# Mutations in an antibody Fv designed against ThiS

The target is thiamine biosynthesis protein ThiS from Natranaerobiales.

Target sequence: MKLKINGEIKEVHQSITVNKLLEDLQVKPEGKIIVINQEILQKDNWEEYQLCENDEIEIITMVGGG

Starting Fv, numbered sequentially along each chain: VH: QVQLVESGPEMRKPGESLKISCKTSGYNASLSTLAWVRQLPGKGLQWMGIIGLLLGRTRYHPSVQGHVTMSTDSSLTTAYLQWSSLKASDTGIYYCARIEPTPTPRGIIDSWGQGTLVTVSS VL: DIQLTQSPDSLAVSLGERATINCKSSQSLFSSDLQKNFLAWYQHKSGQPPKLLFFWASTRASGVSDRFSGSGSGTDFTLTIDNLQAEDVALYYCQHYYRTSRNFGQGTKLEIK

Folding the sequences together gives this model.
């Protein structure tokens, strides 16, 4: 399925969760804010939140060197 | 439990400005996405848009784009709805509401403020 | 933008009878990824905030009487109230929550005949 991740279209596995997406992208979860379709998804929900076709995801790193 | 407390009733004349508020409390309140929903006389509930408290990002329904402004404060616990110039047609009840994207249910409104009555008349 | 149209705009039903309210969406609300419909039902009584009745079209919210049921899929949805009681007098709304838009239907006024 297609997702828009930080402005770029990417093909990913169907029925992927936010947690699995971060794992596949090799994104460390510490200090991250996940925005799904302009709404913050709290960390407690990352494991079970299933993404849908054309979801827009923004992965934001909280302040820290870069 | 999340609680949403709105500011009290307001009376204004057309052309005046107004800022009403919705204060959140509870666990992780600053991570909330808040919505404004209005009920105008003789009409149903109307979606107005959302604001994320942490990032201050907004999305307006086209019917109110350019007429209202949504904002938050430095405490990241209060959302504001603001008019620079009220119209008589703005008379109605304004609800704030909380949206929490969860696996189930997926981002419905699950908490409501008590509503703010705004009356705009000569 | 997804528009919702309810029918009827108002209805009067005798106590103990069945009330039926329909909601039609301008686009399908069905998600093949989730196998769910992005539709909710609300009850709105004067002087109170709206109360959630159903989400996913047919999943009952906590504290909602089993006299209420939600059904439908895709573009056509129904709220049914069996054994109508006086406390059921209210406005009823469908709402979609597909992505960031969350438009309501125009509402249906339910009264006792």
């Amino acid at each position: 399925m297609k997702l828009k991740i930080n402005g770029e279209i990417k093909e990913v596995h169907q029925s992927i969760t936010v947690n699995k997406l971060l794992e596949d992208l090799q994104v460390k979860p510490e200090g991250k804010i996940i925005v799904i379709n302009q709404e913050i998804l709290q960390k407690d929900n990352w494991e079970e939140y299933q993404l849908c076709e054309n979801d827009e995801i923004e992965i934001i790193t909280m302040v820290g060197g870069g | 439990q999340v609680q949403l407390v709105e500011s009290g009733p307001e009376m204004r004349k057309p052309g005046e400005s107004l800022k009403i508020s919705c204060k959140t409390s509870g666990y992780n309140a600053s991570l909330s996405t808040l919505a404004w929903v209005r009920q105008l006389p003789g009409k149903g509930l109307q979606w107005m848009g959302i604001i994320g408290l942490l990032l201050g990002r907004t999305r307006y329904h086209p019917s109110v784009q350019g007429h209202v402004t949504m904002s938050t404060d430095s405490s990241l616990t209060t959302a504001y709805l603001q008019w620079s110039s009220l119209k008589a047609s703005d008379t109605g009840i304004y609800y704030c509401a909380r949206i929490e994207p969860t696996p189930t249910p997926r981002g419905i409104i699950d908490s409501w403020g008590q509503g703010t009555l705004v009356t705009v008349s000569s | 933008d997804i528009q919702l149209t309810q029918s009827p705009d108002s209805l009067a039903v005798s106590l103990g009878e069945r009330a039926t309210i329909n909601c039609k969406s301008s686009q399908s609300l069905f998600s093949s990824d989730l196998q769910k419909n992005f539709l909710a039902w609300y009850q709105h009584k004067s002087g109170q905030p709206p109360k959630l009745l159903f989400f996913w079209a047919s999943t009952r919210a906590s504290g909602v009487s089993d006299r209420f049921s939600g059904s439908g899929s895709g573009t056509d949805f129904t709220l049914t109230i069996d054994n109508l009681q006086a406390e059921d007098v209210a406005l009823y709304y469908c709402q979609h929550y597909y992505r960031t838009s969350r438009n309501f239907g125009q509402g249906t006024k339910l009264e006792i005949k």

All structures and binding outcomes described here are computed predictions, not measurements.

## Round 1: heavy-chain S30->P/P101->I, light-chain D33->N/R99->K

Initially, heavy-chain S30 has no stable contact, and P101 rests against target E39 and L41. Light-chain D33 engages target Q50, C52 and E53, while R99 engages target E53, N54 and D55.

What these mutations do to predicted binding is improve it, and the variant becomes the template for further mutation. Heavy-chain I101 additionally reaches target I40. Light-chain N33 adds packing against target M1 and hydrogen bonds to the Q14 and L51 backbones, plausibly because its amide can donate hydrogen bonds where a carboxylate cannot. Light-chain K99 keeps the arginine's contacts, and F38 now meets target C52. No single mutation can be credited.

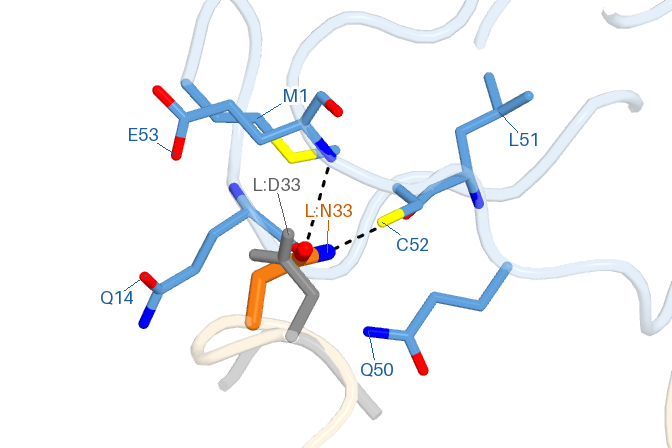
Light-chain D33->N (old side chain gray, new orange) is shown with target M1, Q14 and Q50–E53 (blue). These views use one predicted model apiece and draw its polar contacts as dashes; the text follows the consensus of the predictions, so the two can differ.

## Round 2: heavy-chain R106->V

R106 lies against target Y49 and hydrogen-bonds to it and to the Q50 backbone.

Per the model, R106->V severely impairs recognition, and the template is retained. No reliable pose emerges, but valine is presumably too short and nonpolar to replace arginine here.

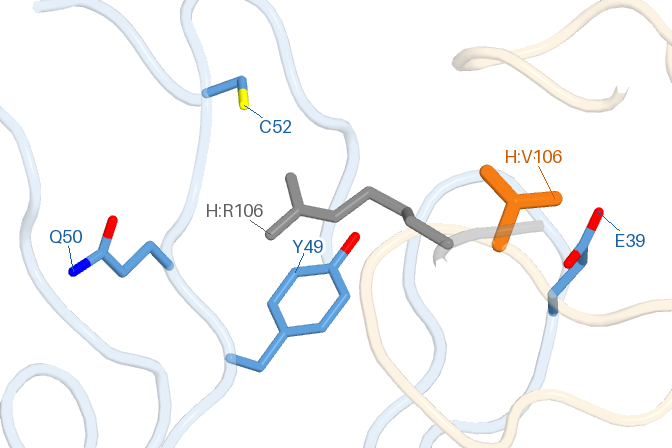
Heavy-chain R106->V is shown with target E39, Y49, Q50 and C52.

## Round 3: light-chain N33->K

N33 touches target M1 and C52 and hydrogen-bonds with Q14, Q50, L51 and E53.

In silico, N33->K should lower affinity sharply, so it is dropped. The complex cannot be modelled with confidence. A long, charged lysine probably fits poorly among backbone groups that accommodate a compact amide.

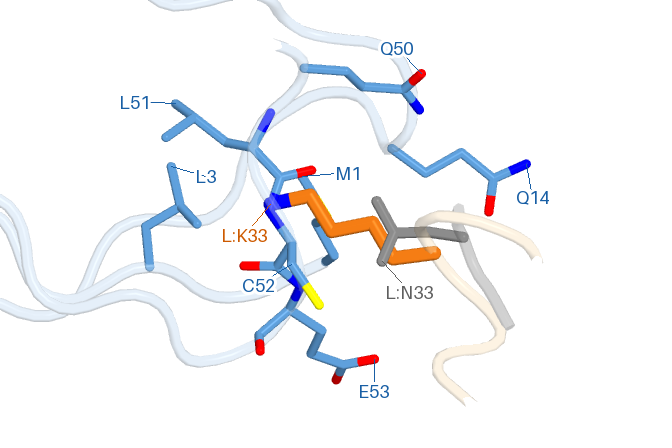
Light-chain N33->K is overlaid on the template's pose, near target M1, Q14 and Q50–E53.

## Round 4: heavy-chain E100->A

E100 has no persistent target contact, having lost its hydrogen bond to target Q42 in round 1.

Compared with the template, the binder carrying E100->A shows a predicted loss of affinity and is set aside. Alanine makes no stable contact either, so the contacts do not explain the result.

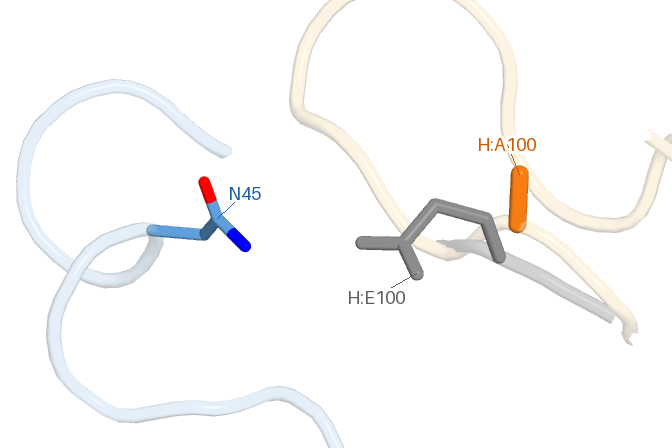
Heavy-chain E100->A is shown with target N45.

## Round 5: heavy-chain G52->T

G52, in CDR-H2, has no side chain and no consistent contact with the target.

In essence, G52->T boosts modelled binding, and it joins the template. Threonine grazes target Q38, E39 and I40, and heavy-chain L55 now packs against target I40, although heavy-chain N28 loses its hydrogen bond to target Q42. A small side chain may fill spare room without crowding the loop.

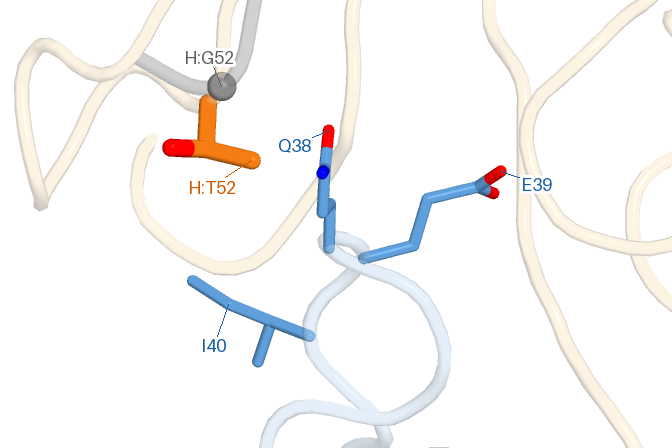
Heavy-chain G52->T is shown with target Q38, E39 and I40.

## Round 6: heavy-chain R57->H/R59->S/I101->R, light-chain L34->N

Heavy-chain R57 forms a salt bridge with target E58, R59 brushes target Q38, and I101 covers target E39–L41. Light-chain L34 rests on target Q50 and C52.

The computed effect on binding is strongly detrimental, and the template stands. With no dependable pose, the cause is uncertain, though giving up a salt-bridging arginine and two hydrophobic side chains could contribute.

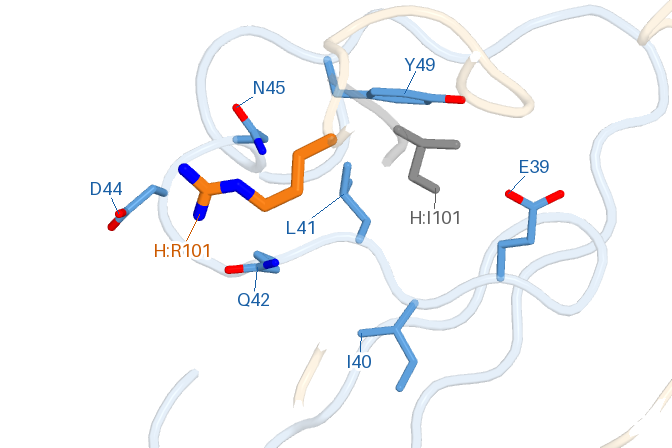
Heavy-chain I101->R is overlaid on the template's pose, near target E39–Q42, N45 and Y49.

## Round 7: heavy-chain L31->Y/R59->H/R106->V, light-chain L34->S

Heavy-chain L31 contacts target Q42, R59 grazes target Q38, and R106 hydrogen-bonds to target Y49 and Q50. Light-chain L34 contacts target Q50 and C52.

Relative to the template, this variant greatly reduces predicted binding and is discarded. Heavy-chain Y31 shifts to target I33, H59 packs against target Q38, and V106 touches target Y49 without hydrogen bonding. Light-chain S34 scarcely reaches target C52. Given round 2, R106->V could account for much of the loss.

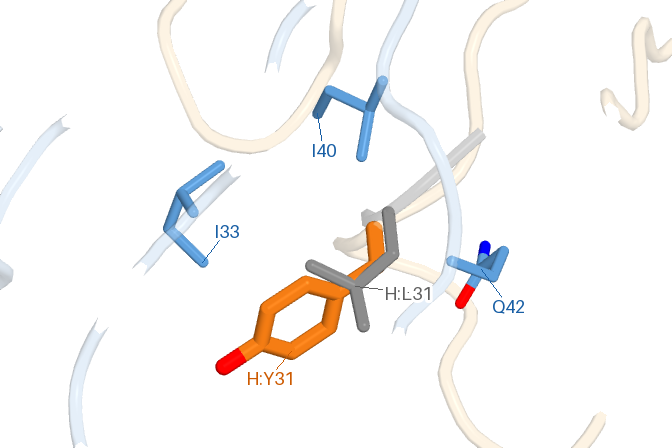
Heavy-chain L31->Y is shown with target I33, I40 and Q42.

## Round 8: heavy-chain P30->S/I101->L, light-chain N33->D/K99->R

Heavy-chain P30 skims target I40, and I101 covers target E39–L41. Light-chain N33 hydrogen-bonds with target Q14, Q50, L51 and E53, while K99 engages target N37, E53 and D55.

Per the model, these mutations probably impair recognition, and none is kept. Light-chain D33 lacks the bonds to target Q14 and L51, whereas R99 preserves the salt bridge to target D55. Heavy-chain L101 exchanges target I40 for Y49. This is consistent with round 1, but again isolates no mutation.

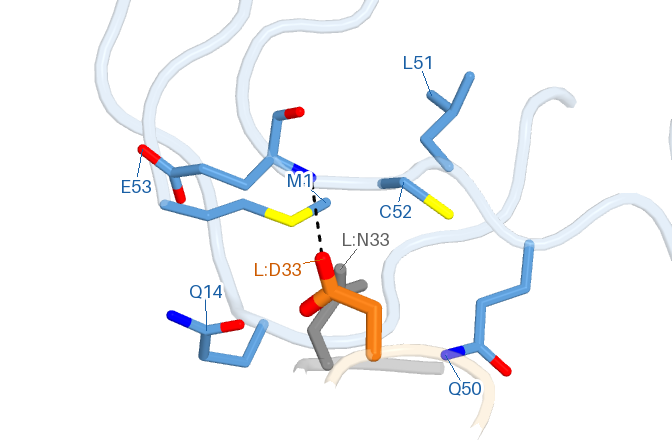
Light-chain N33->D is shown with target M1, Q14 and Q50–E53.

## Round 9: heavy-chain T102->I

T102, in CDR-H3, sits against N45 in a target helix.

In silico, T102->I should lower affinity, so threonine stays. Isoleucine still meets target N45, but neighbouring contacts rearrange: heavy-chain I101 trades target I40 for Y49, P103 loses target Y49, and R106 gains a salt bridge to target D55. The bulkier, nonpolar residue may reseat the loop less favorably.

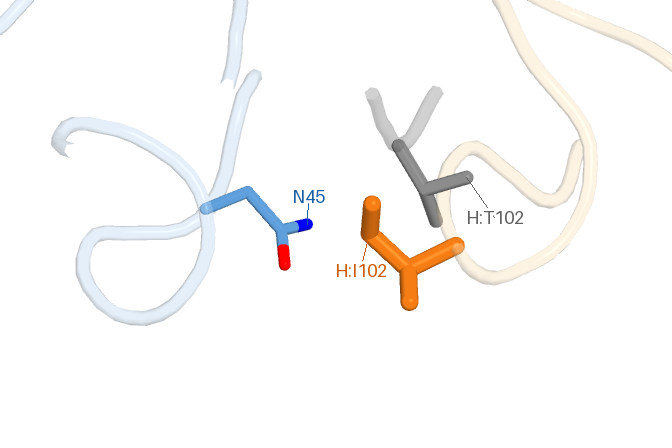
Heavy-chain T102->I is shown with target N45.

## Round 10: heavy-chain I109->M

I109, near the end of CDR-H3, makes no sustained target contact.

Compared with the template, the binder carrying I109->M shows a predicted gain in affinity and replaces it. Methionine also stays off the target, while heavy-chain L54 loses target I33 and light-chain K99 loses target N37. These contacts do not explain the gain; an effect on internal packing is possible.

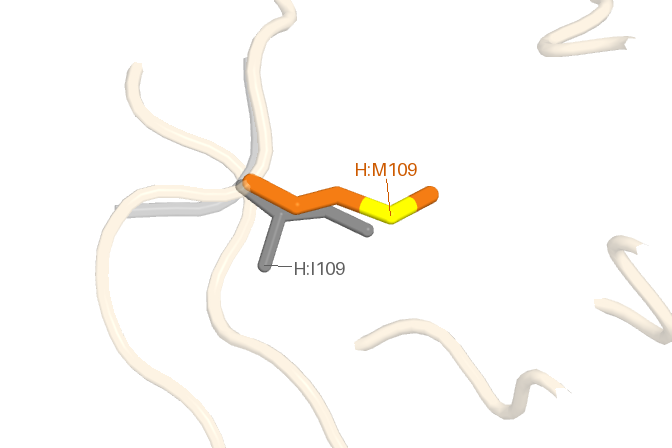
Heavy-chain I109->M is shown, with no target residue near enough to draw.

## Round 11: light-chain F38->L

F38, in CDR-L1, leans against target C52.

What F38->L does is reduce modelled binding substantially, and phenylalanine is retained. Leucine makes no lasting contact. Elsewhere, heavy-chain R59 loses a salt bridge to target E39, and light-chain N33 trades target M1 for C52. The aromatic ring may both reach the target and brace the surrounding loops.

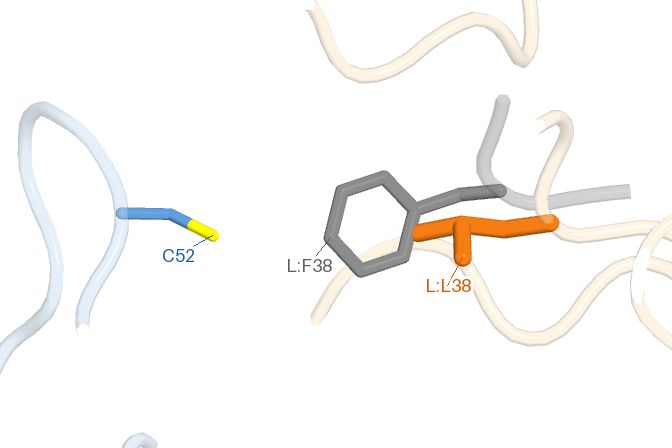
Light-chain F38->L is shown with target C52.

## Round 12: heavy-chain R106->Y

R106 still lies along target Y49, hydrogen-bonding to it and to the Q50 backbone.

The predicted effect of R106->Y is highly detrimental, leaving the template unchanged. Tyrosine packs against target I36 and Y49 but makes neither bond, and light-chain N33 loses its bond to target Q50. Together with the valine result, this suggests that packing cannot replace arginine's hydrogen bonds.

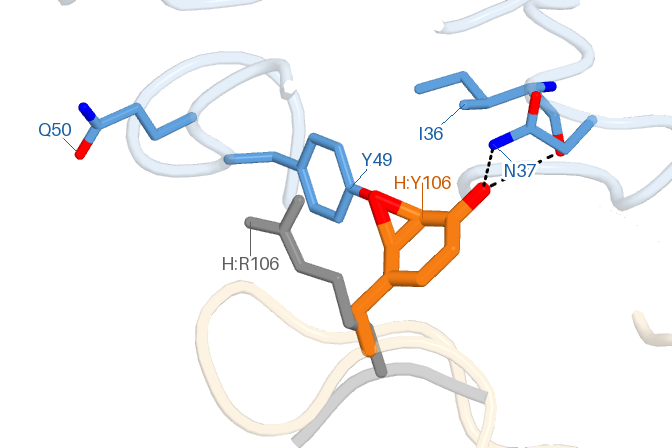
Heavy-chain R106->Y is shown with target I36, N37, Y49 and Q50.

## Round 13: heavy-chain T52->I

T52 makes only glancing contact with target Q38, E39 and I40.

Relative to the template, T52->I reduces computed binding and is not adopted. Isoleucine packs against target V35, E39 and I40, but heavy-chain L55 loses target I40. Since threonine outperforms both glycine and isoleucine, the site appears to prefer intermediate size, or perhaps a hydroxyl.

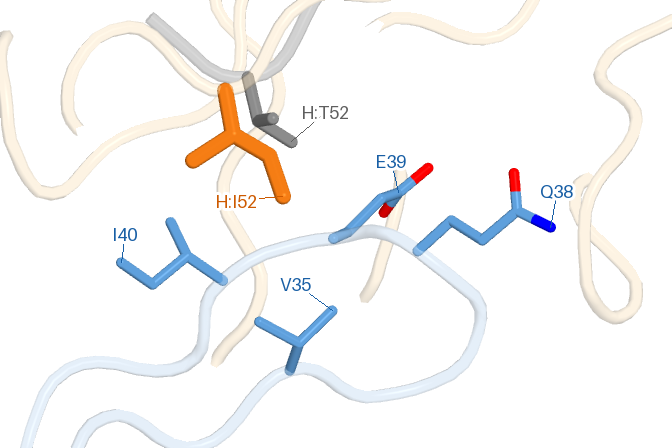
Heavy-chain T52->I is shown with target V35 and Q38–I40.

## Round 14: heavy-chain L31->N/L54->F/I101->L, light-chain Y98->W

Heavy-chain L31 contacts target Q42, L54 contacts target I40, and I101 engages target E39, L41 and N45. Light-chain Y98 just reaches target E53.

Per the model, the combination probably impairs recognition, and the template is kept. Heavy-chain N31 only brushes target I40 and Q42, F54 moves to target I33 and M62, and L101 preserves the isoleucine's contacts. Light-chain W98 has no stable contact. Looser packing around target I40 and Q42 may be responsible.

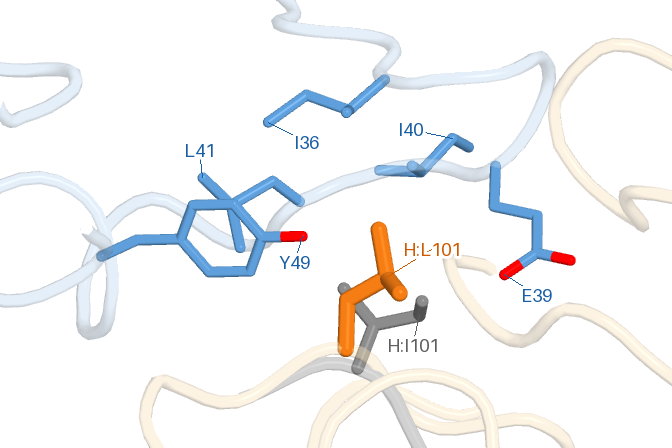
Heavy-chain I101->L is shown with target I36, E39–L41 and Y49.

## Round 15: heavy-chain N28->G/P30->S/R57->Q, light-chain T100->S

Heavy-chain N28 and P30 lightly touch target Q42 and I40, respectively, and R57 pairs with target E58. Light-chain T100 rests on target N37 and Q38.

In silico, these mutations should lower affinity markedly, and they are not carried forward. Heavy-chain Q57 merely grazes target V35, E58 and I60, and R59 loses its salt bridge to target E39. Light-chain S100 loses target Q38. The missing charge pairs are a plausible cause, though not isolated here.

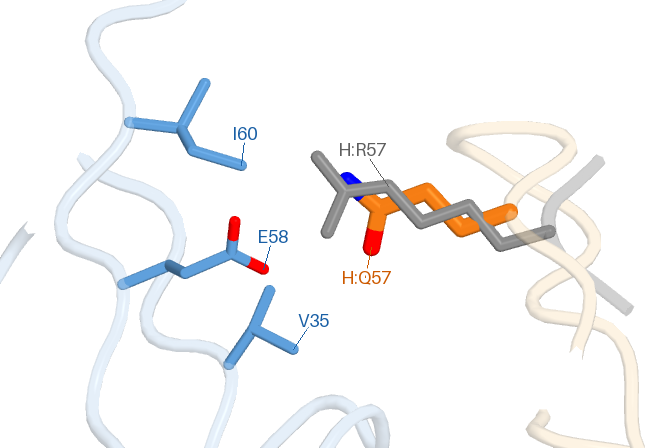
Heavy-chain R57->Q is shown with target V35, E58 and I60.

## The final design and what ThiS wants from a binder

The best design is the template from round 10, carrying heavy-chain S30->P/G52->T/P101->I/I109->M and light-chain D33->N/R99->K. It is predicted to bind far better than the starting Fv, with a confidently modelled interface.

Final sequence: VH: QVQLVESGPEMRKPGESLKISCKTSGYNAPLSTLAWVRQLPGKGLQWMGIITLLLGRTRYHPSVQGHVTMSTDSSLTTAYLQWSSLKASDTGIYYCARIEITPTPRGIMDSWGQGTLVTVSS VL: DIQLTQSPDSLAVSLGERATINCKSSQSLFSSNLQKNFLAWYQHKSGQPPKLLFFWASTRASGVSDRFSGSGSGTDFTLTIDNLQAEDVALYYCQHYYKTSRNFGQGTKLEIK

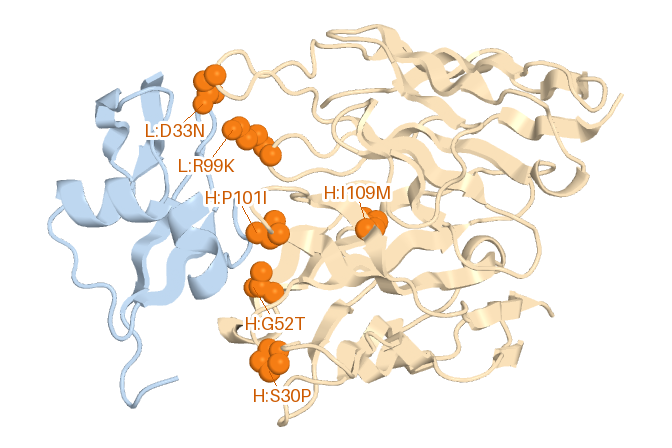
The final complex is shown with the target pale blue, the binder pale orange and the mutated side chains as orange spheres.

The predictions favor hydrogen-bond donors facing target Y49–E53, specifically heavy-chain R106 and light-chain N33, with aromatic light-chain F38 against target C52. Single mutations at each are predicted to be very costly.

The favored design also matches acidic target residues with positive charges: heavy-chain R57 with target E58, heavy-chain R59 and light-chain R102 with target E39, and light-chain K99 with target D55. Aliphatic heavy-chain L31, L54, L55 and I101 cover target E39–Q42. Support for these positions comes only from modelled contacts and combined mutations.

In the heavy chain, the predictions prefer threonine at 52 and 102, along with E100 and M109, although the latter two lack stable target contacts. They argue against isoleucine at either threonine site, lysine at light-chain 33, leucine at light-chain 38, and trading the hydrogen bonds of heavy-chain R106 for packing alone.